# Designing a minibinder against ribonuclease P protein

The target is the ribonuclease P protein component from the Bacteroidota/Chlorobiota group.

Target sequence: MLRKLSLNKRERIKGSTSFEKIYSSGKKIISSDKRVRAVYKVEFPTATPFVKLGVAVSKKAGNACFRNRVKRLLRESFRLNKPELKVNLGLYILLSPYSFLDKERKYRLSYFSDSVIDVINKIYSGINVAQPGDQ

Starting binder: DDEDEETEARFAYARELFDEVVETRSPKEIQEALDFFMDLFFANADDDDEDDDMQEEIFEYIEKLADLLDRVEAAEEAQ

A model of the two together, with the target as the first chain:
């Protein structure tokens, strides 16, 4: 709870129901090692940059305890590796495992971190190329 | 209450949209459905992640649409 609140202080979205007209369609990125898929959307323009992260794990992967552990690992991998946005846009990212997960295995942060870094880099590279203001 | 009814109605509409696009297999329509389910997912993903059942259902549709879009786009590139 505290991490979620501190991570999202500047990323809070007002409760408005209106869509920005310049939303890009949901785009899909799969990490090179095939472990993680990201589906993302861009809201442009925004008053301030923000990133909102969602994580999800298929019910077929395991019980709730196992799925929640994997969700936590994905969220931590993202939090530790998220670069700063340099353009006034909103980014919605949904991360999920793409490869098979063995529910009997205790996964660690290192299993996901490089895959999450890979999809983050791919997403941010596409955004920075499309937007002026590259530092 | 009334917010729950609105959310249920939006999800019901989204499921109907899903049923249509799996038949048409139009990449544009699949992307529009994917966008709609992404909106549903993030509308319910505020500070509390307590409603896992609905979020899991929405995610299953997102996963199916993303997979379908991959297949349709791959088929078009093979031409």
């Amino acid at each position: 709870m505290l991490r979620k609140l501190s991570l999202n202080k500047r990323e809070r979205i007002k409760g408005s129901t209106s869509f920005e007209k310049i939303y890009s369609s949901g785009k899909k990125i799969i990490s090179s090692d095939k472990r993680v898929r990201a589906v993302y959307k861009v809201e442009f323009p925004t008053a301030t940059p923000f990133v909102k992260l969602g994580v999800a794990v298929s019910k077929k992967a395991g019980n709730a305890c196992f799925r929640n552990r994997v969700k936590r690992l994905l969220r931590e991998s993202f939090r530790l590796n998220k670069p700063e946005l340099k353009v006034n846009l909103g980014l919605y990212i949904l991360l999920s495992p793409y490869s098979f997960l063995d529910k009997e295995r205790k996964y660690r942060l290192s299993y996901f971190s490089d895959s999450v870094i890979d999809v983050i880099n791919k997403i941010y590279s596409g955004i920075n190329v499309a937007q002026p203001g590259d530092q | 209450d009334d917010e729950d009814e609105e959310t249920e109605a939006r999800f019901a509409y989204a499921r109907e949209l899903f049923d249509e696009v799996v038949e048409t297999r139009s990449p544009k329509e699949i992307q529009e459905a994917l966008d709609f389910f992404m909106d549903l997912f993030f509308a319910n993903a505020d500070d509390d992640d307590e409603d896992d059942d609905m979020q899991e259902e929405i995610f299953e549709y997102i996963e199916k649409l993303a997979d379908l879009l991959d297949r349709v786009e791959a088929a078009e590139e093979a031409q």

All structures and binding effects here are computed predictions, not experimental measurements.

## The binder's face against the target's strands

The first design combines D46T, D49M and F59L. In the starting binder, Asp46 forms a salt bridge with target Lys52, Asp49 has no stable partner, and Phe59 lies against target Ala56, Val57, Ser58, Leu94 and Ser96. The design underperforms in silico, so the starting binder remains the parent, the best design so far. Leu59 reaches only Ala56 and Leu94, Thr46 loses the salt bridge, and Met49 finds no partner. Either the missing ring or the missing charge could be responsible.

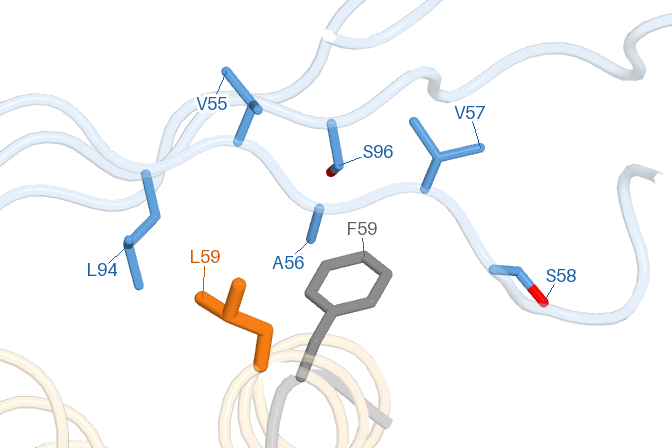
F59L beside target Ala56, Leu94 and Ser96, with the old side chain gray, the new one orange and target residues blue. The close-ups each come from a single predicted structure, whose polar contacts are dashed; only those that persist from model to model count as bonds in the text.

F59I alone replaces the same ring over target Ala56 to Ser58, Leu94 and Ser96. It is predicted to weaken binding. The binder shifts, and Ile59 retains only Ala56. A compact, branched side chain probably cannot span a surface that the flat ring covers.

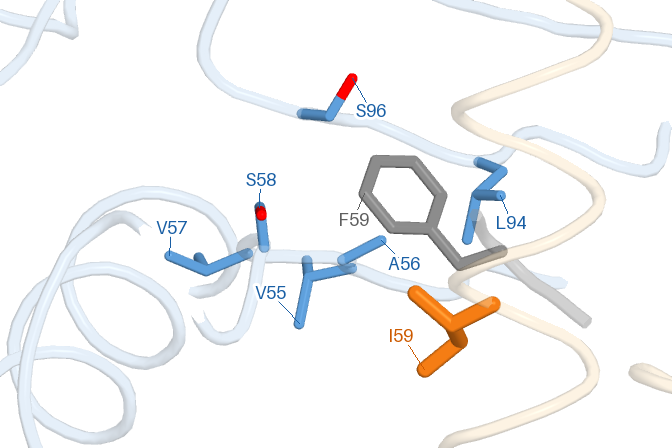
F59I with target Val55 to Ser58, Leu94 and Ser96.

M38Y changes a helix 2 methionine that rests on target Val39, Tyr40, Lys41 and Leu94. The modelled interface deteriorates. Tyr38 hydrogen-bonds to the target's Tyr40 backbone and reaches Tyr92, but leaves Val39, while binder Asp39 loses its salt bridge to Lys41. The rigid ring seems to displace the helix where flexible methionine fits, costing its neighbours their contacts.

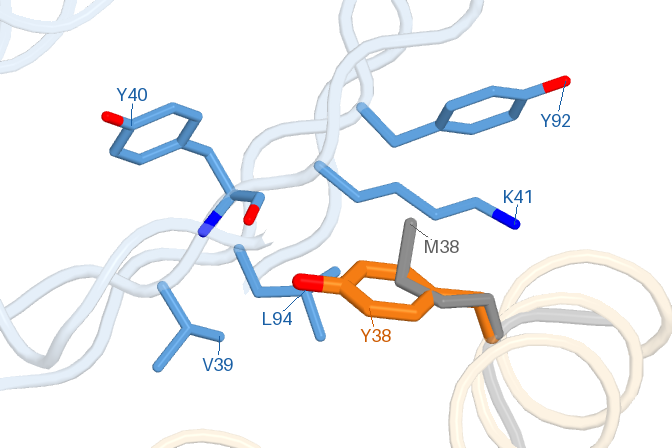
M38Y among target Val39, Tyr40, Lys41, Tyr92 and Leu94.

Next come F42L, E56L and D67E. Binder Phe42 nestles against target Lys52 to Gly54 and Tyr92 to Leu94, Glu56 touches target Lys59 and pairs with Arg67, and Asp67 pairs with target Arg37. The combination is predicted to impair binding severely. The binder cannot be placed reliably, so there are no new contacts to interpret. Losing both an aromatic anchor and a complementary charge is a plausible cause.

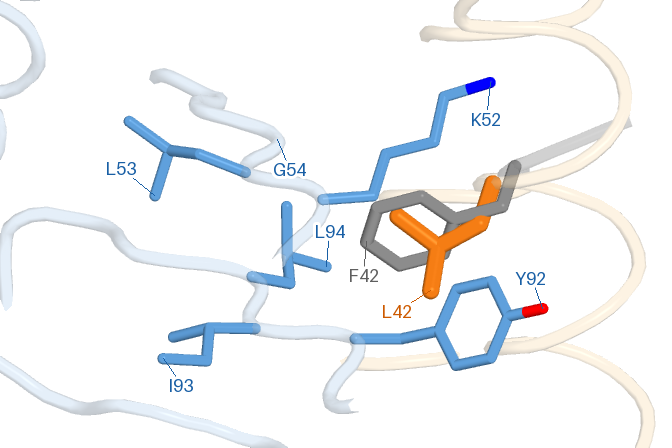
F42L laid onto the parent's pose, beside target Lys52 to Gly54 and Tyr92 to Leu94.

## Around target Lys28 and Gly54

T7I, E32A and A66V enter together. Binder Thr7 and Glu32 make no lasting contact, while Ala66 in helix 3 only grazes target Lys28 and Arg37. This design outperforms the parent in silico, and all three substitutions are carried forward. Val66 now leans on Lys28, and in the adjusted pose binder Gln31 hydrogen-bonds to the target's Gly26 backbone. Valine may fill space beside the lysine's hydrocarbon stem, although Ile7 and Ala32, still away from the target, could contribute indirectly.

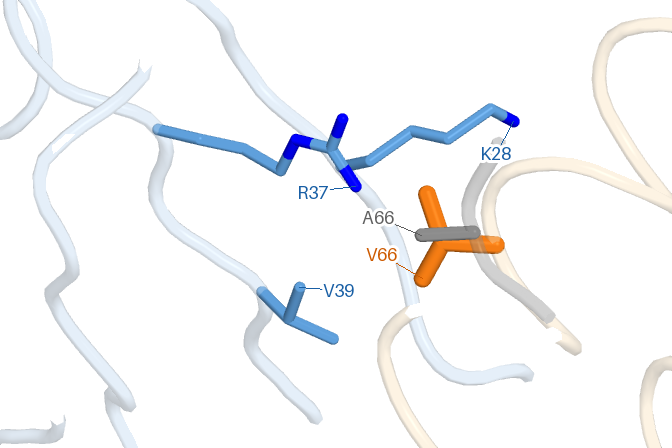
A66V next to target Lys28, Arg37 and Val39.

The new parent receives D39Q, F42M and L69M. Its Asp39 pairs with target Lys41, Phe42 contacts target Lys52 to Gly54, Tyr92 and Ile93, and Leu69 has no steady partner. Binding is predicted to weaken. Met42 keeps the ring's neighbours and adds target Leu94, but Gln39 merely brushes Lys41, and Met69 scarcely reaches target Gly26. The lost salt bridge may matter, or methionine may fill the site less snugly.

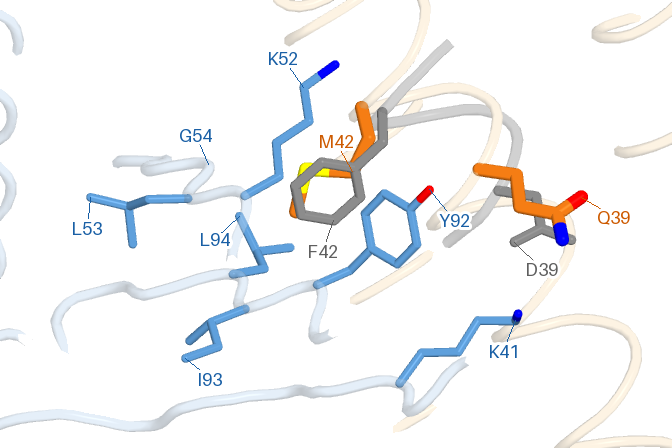
F42M and D39Q with target Lys41, Lys52 to Gly54 and Tyr92 to Leu94.

Another design carries E3Y, F42Y and D67Y, changing the binder's uninvolved Glu3, its ring beside target Gly54, and its salt bridge to target Arg37. The modelled interface deteriorates sharply. Tyr42 hydrogen-bonds to the target backbone at Gly54, Ile93 and Leu94, while neither Tyr3 nor Tyr67 engages the target. The added hydroxyl may crowd the site, though this design cannot separate that from the other changes.

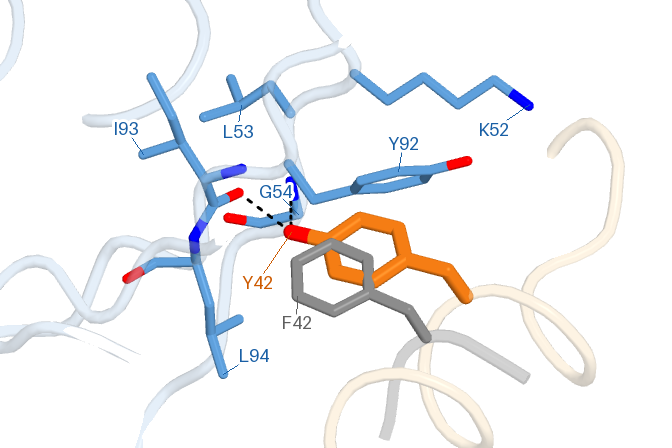
F42Y against target Lys52 to Gly54 and Tyr92 to Leu94.

F42Y then appears with Q31L and L34Y. Along the helix from the Phe42 site, binder Gln31 touches target Ser25 and bonds to the Gly26 backbone, and Leu34 just skims Gly26. The design underperforms by a wide margin in silico. No dependable pose emerges, so contacts cannot explain the result, but Tyr42 is shared with the previous design.

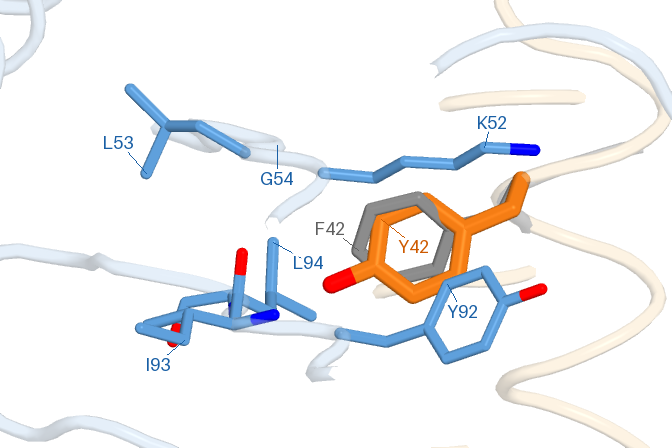
F42Y superposed on the parent's pose, with target Lys52 to Gly54 and Tyr92 to Leu94.

## Along binder helix 2

Q31A trims the side chain that meets target Ser25 and Gly26. Predicted binding is essentially unchanged, and the parent stays. Ala31 makes only glancing contact with this loop, suggesting that the glutamine's hydrogen bond is worth little, perhaps because water can replace it.

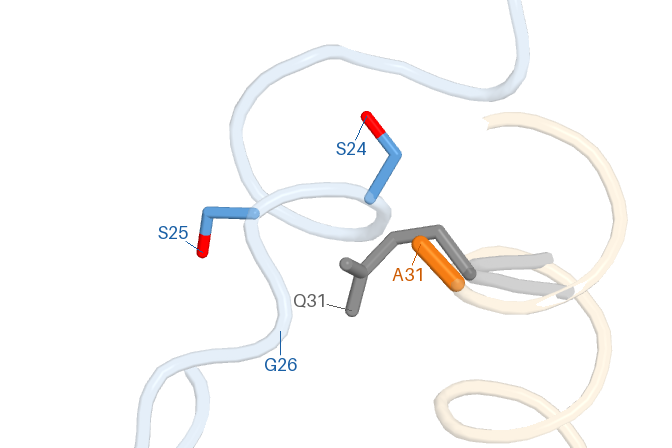
Q31A near target Ser24, Ser25 and Gly26.

Q31S puts a short polar group in place of the same loop-binding glutamine. It performs about as well as the parent in silico and is not kept. Ser31 has no persistent contact, and binder Asp35 also lets go of target Ser25 and Gly26. These polar contacts appear dispensable.

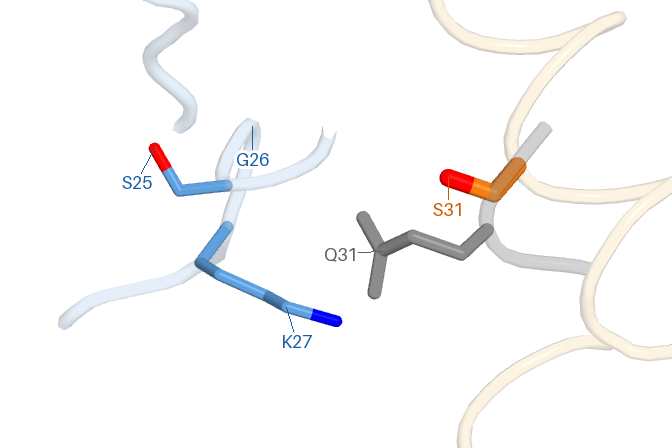
Q31S near target Ser25, Gly26 and Lys27.

F42Y by itself adds a hydroxyl to the ring seated against target Lys52 to Gly54, Tyr92 and Ile93. It is predicted to weaken binding greatly. Tyr42 bonds to the Gly54 and Ile93 backbone but leaves Lys52, and the shifted binder loses its hydrogen bonds to target Gly26. The site probably cannot accept the hydroxyl without moving the helix. This substitution could therefore account for both earlier results with Tyr42.

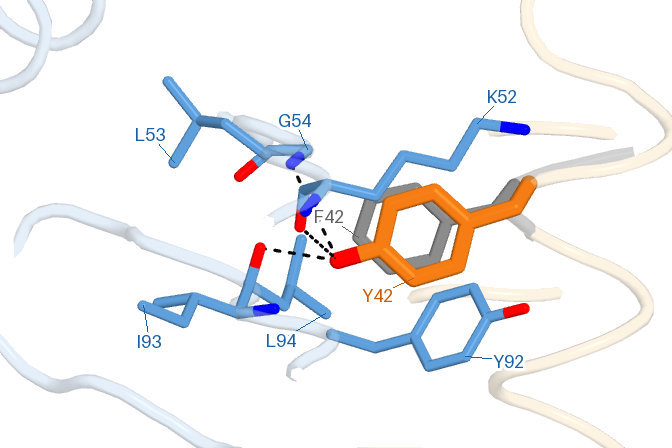
F42Y with target Lys52 to Gly54 and Tyr92 to Leu94, the parent laid onto the new pose.

## Binder helix 3 and the preceding loop

A43D, E56T and D67Q alter binder Ala43, which has no steady contact, Glu56, which lies along target Lys59, and Asp67, the partner of target Arg37. The modelled interface is neither better nor worse, so the parent stands. Thr56 still touches Lys59, Asp43 and Gln67 have no partners, and binder Asp51 gains contact with target Ala64. The Arg37 salt bridge looks expendable, unless another change compensates.

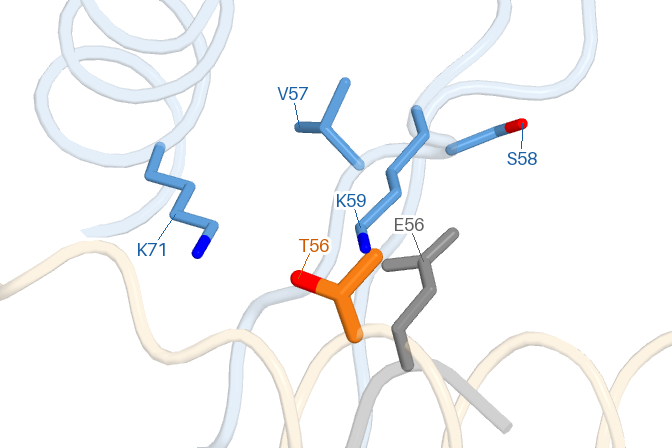
E56T with target Val57, Ser58, Lys59 and Lys71.

F59M puts a flexible chain where the ring covers target Ala56, Val57, Leu94 and Ser96. The design underperforms heavily in silico. Met59 holds only Ala56, and binder Phe41 and Phe42 lose some of their own contacts. Together with the leucine and isoleucine designs, this suggests that hydrophobicity is not enough and that the broad ring helps seat the binder.

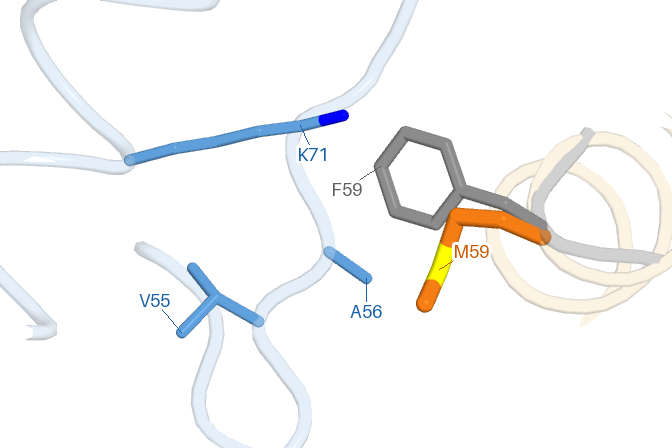
F59M beside target Val55, Ala56 and Lys71.

A45W, D46E and V66D change two binder loop residues that lack steady contacts in this parent, and the valine resting on target Lys28. Together they are predicted to impair binding. Yet Trp45 meets target Lys52 and Leu53, bonding to the latter's backbone, and Asp66 forms salt bridges with target Lys28 and Arg37; Glu46 stays free. Meanwhile binder Phe41 loses target Ala56, and Phe42 loses Leu53. The additions may not repay this disturbed aromatic packing.

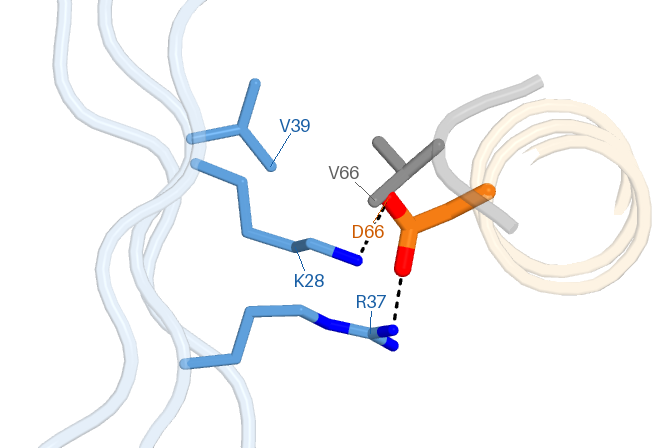
V66D with target Lys28, Arg37 and Val39.

D67Y alone replaces the aspartate paired with target Arg37. Predicted binding holds level, and the substitution is not retained. Tyr67 makes no stable contact, which supports the inference that this salt bridge contributes little.

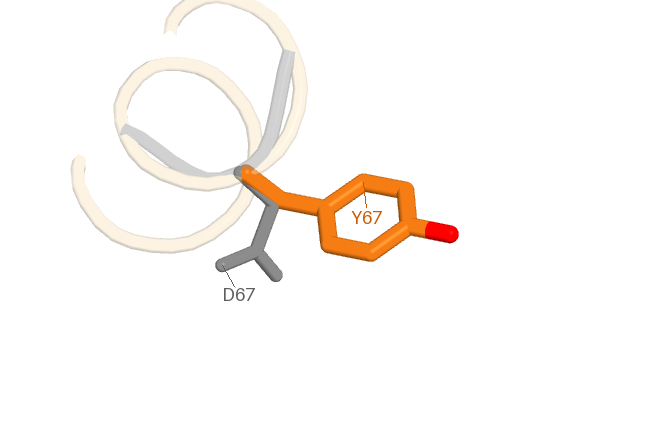
D67Y, with no target residue close enough to be drawn.

## The target loop at Ser25 and Gly26

D35G removes a helix 2 side chain that touches target Ser25 and hydrogen-bonds to the Gly26 backbone. The modelled interface improves, and this design becomes the parent. Gly35 has only faint contacts, but binder Gln31 now bonds backbone to backbone with Gly26, Leu34 regains target Val39, and Met38 reaches target Tyr92. Binder Asp67 loses its salt bridge. Glycine usually costs helix stability, but here the missing side chain probably lets the helix settle closer.

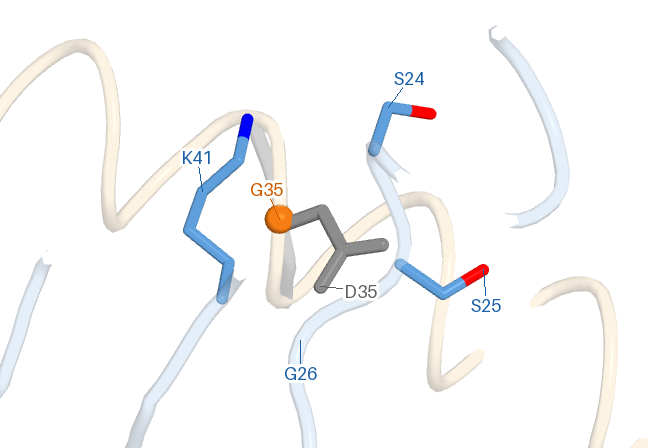
D35G facing target Ser24, Ser25, Gly26 and Lys41.

## The interface as a whole

The best design carries T7I, E32A, D35G and A66V. It far outperforms the starting binder in silico, and its interface is modelled with confidence.

Final binder: DDEDEEIEARFAYARELFDEVVETRSPKEIQAALGFFMDLFFANADDDDEDDDMQEEIFEYIEKLVDLLDRVEAAEEAQ

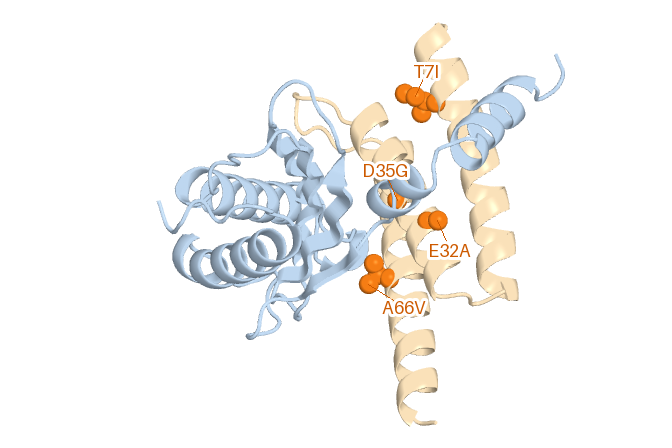
The final complex, with the target pale blue, the binder pale orange and the side chains that differ from the start as orange spheres.

The predictions favor a hydrophobic centre closely fitted to the target's strands: binder Phe42 against target Lys52 to Gly54, Tyr92 and Ile93, Phe59 across target Ala56, Val57, Leu94 and Ser96, and a flexible Met38 over target Val39 to Lys41. Binder Leu34, Phe41 and Ile62 complete this face. At its edges they favor glycine at binder position 35 and, less certainly, a small hydrophobic residue at 66, while positions 31 and 67 tolerate change.

In the model, acidic side chains meet the surrounding positive charges. Binder Asp39 pairs with target Lys41, Asp49 with Arg75, Asp51 with Arg67 and Lys71, Glu56 with Lys59 and Arg67, and Asp70 and Glu73 with Lys28, though none of these pairs is tested alone.

The predictions disfavor tyrosine at binder positions 38 and 42, non-aromatic replacements at 59, and extra hydrogen bonds or salt bridges that come at the expense of the central packing.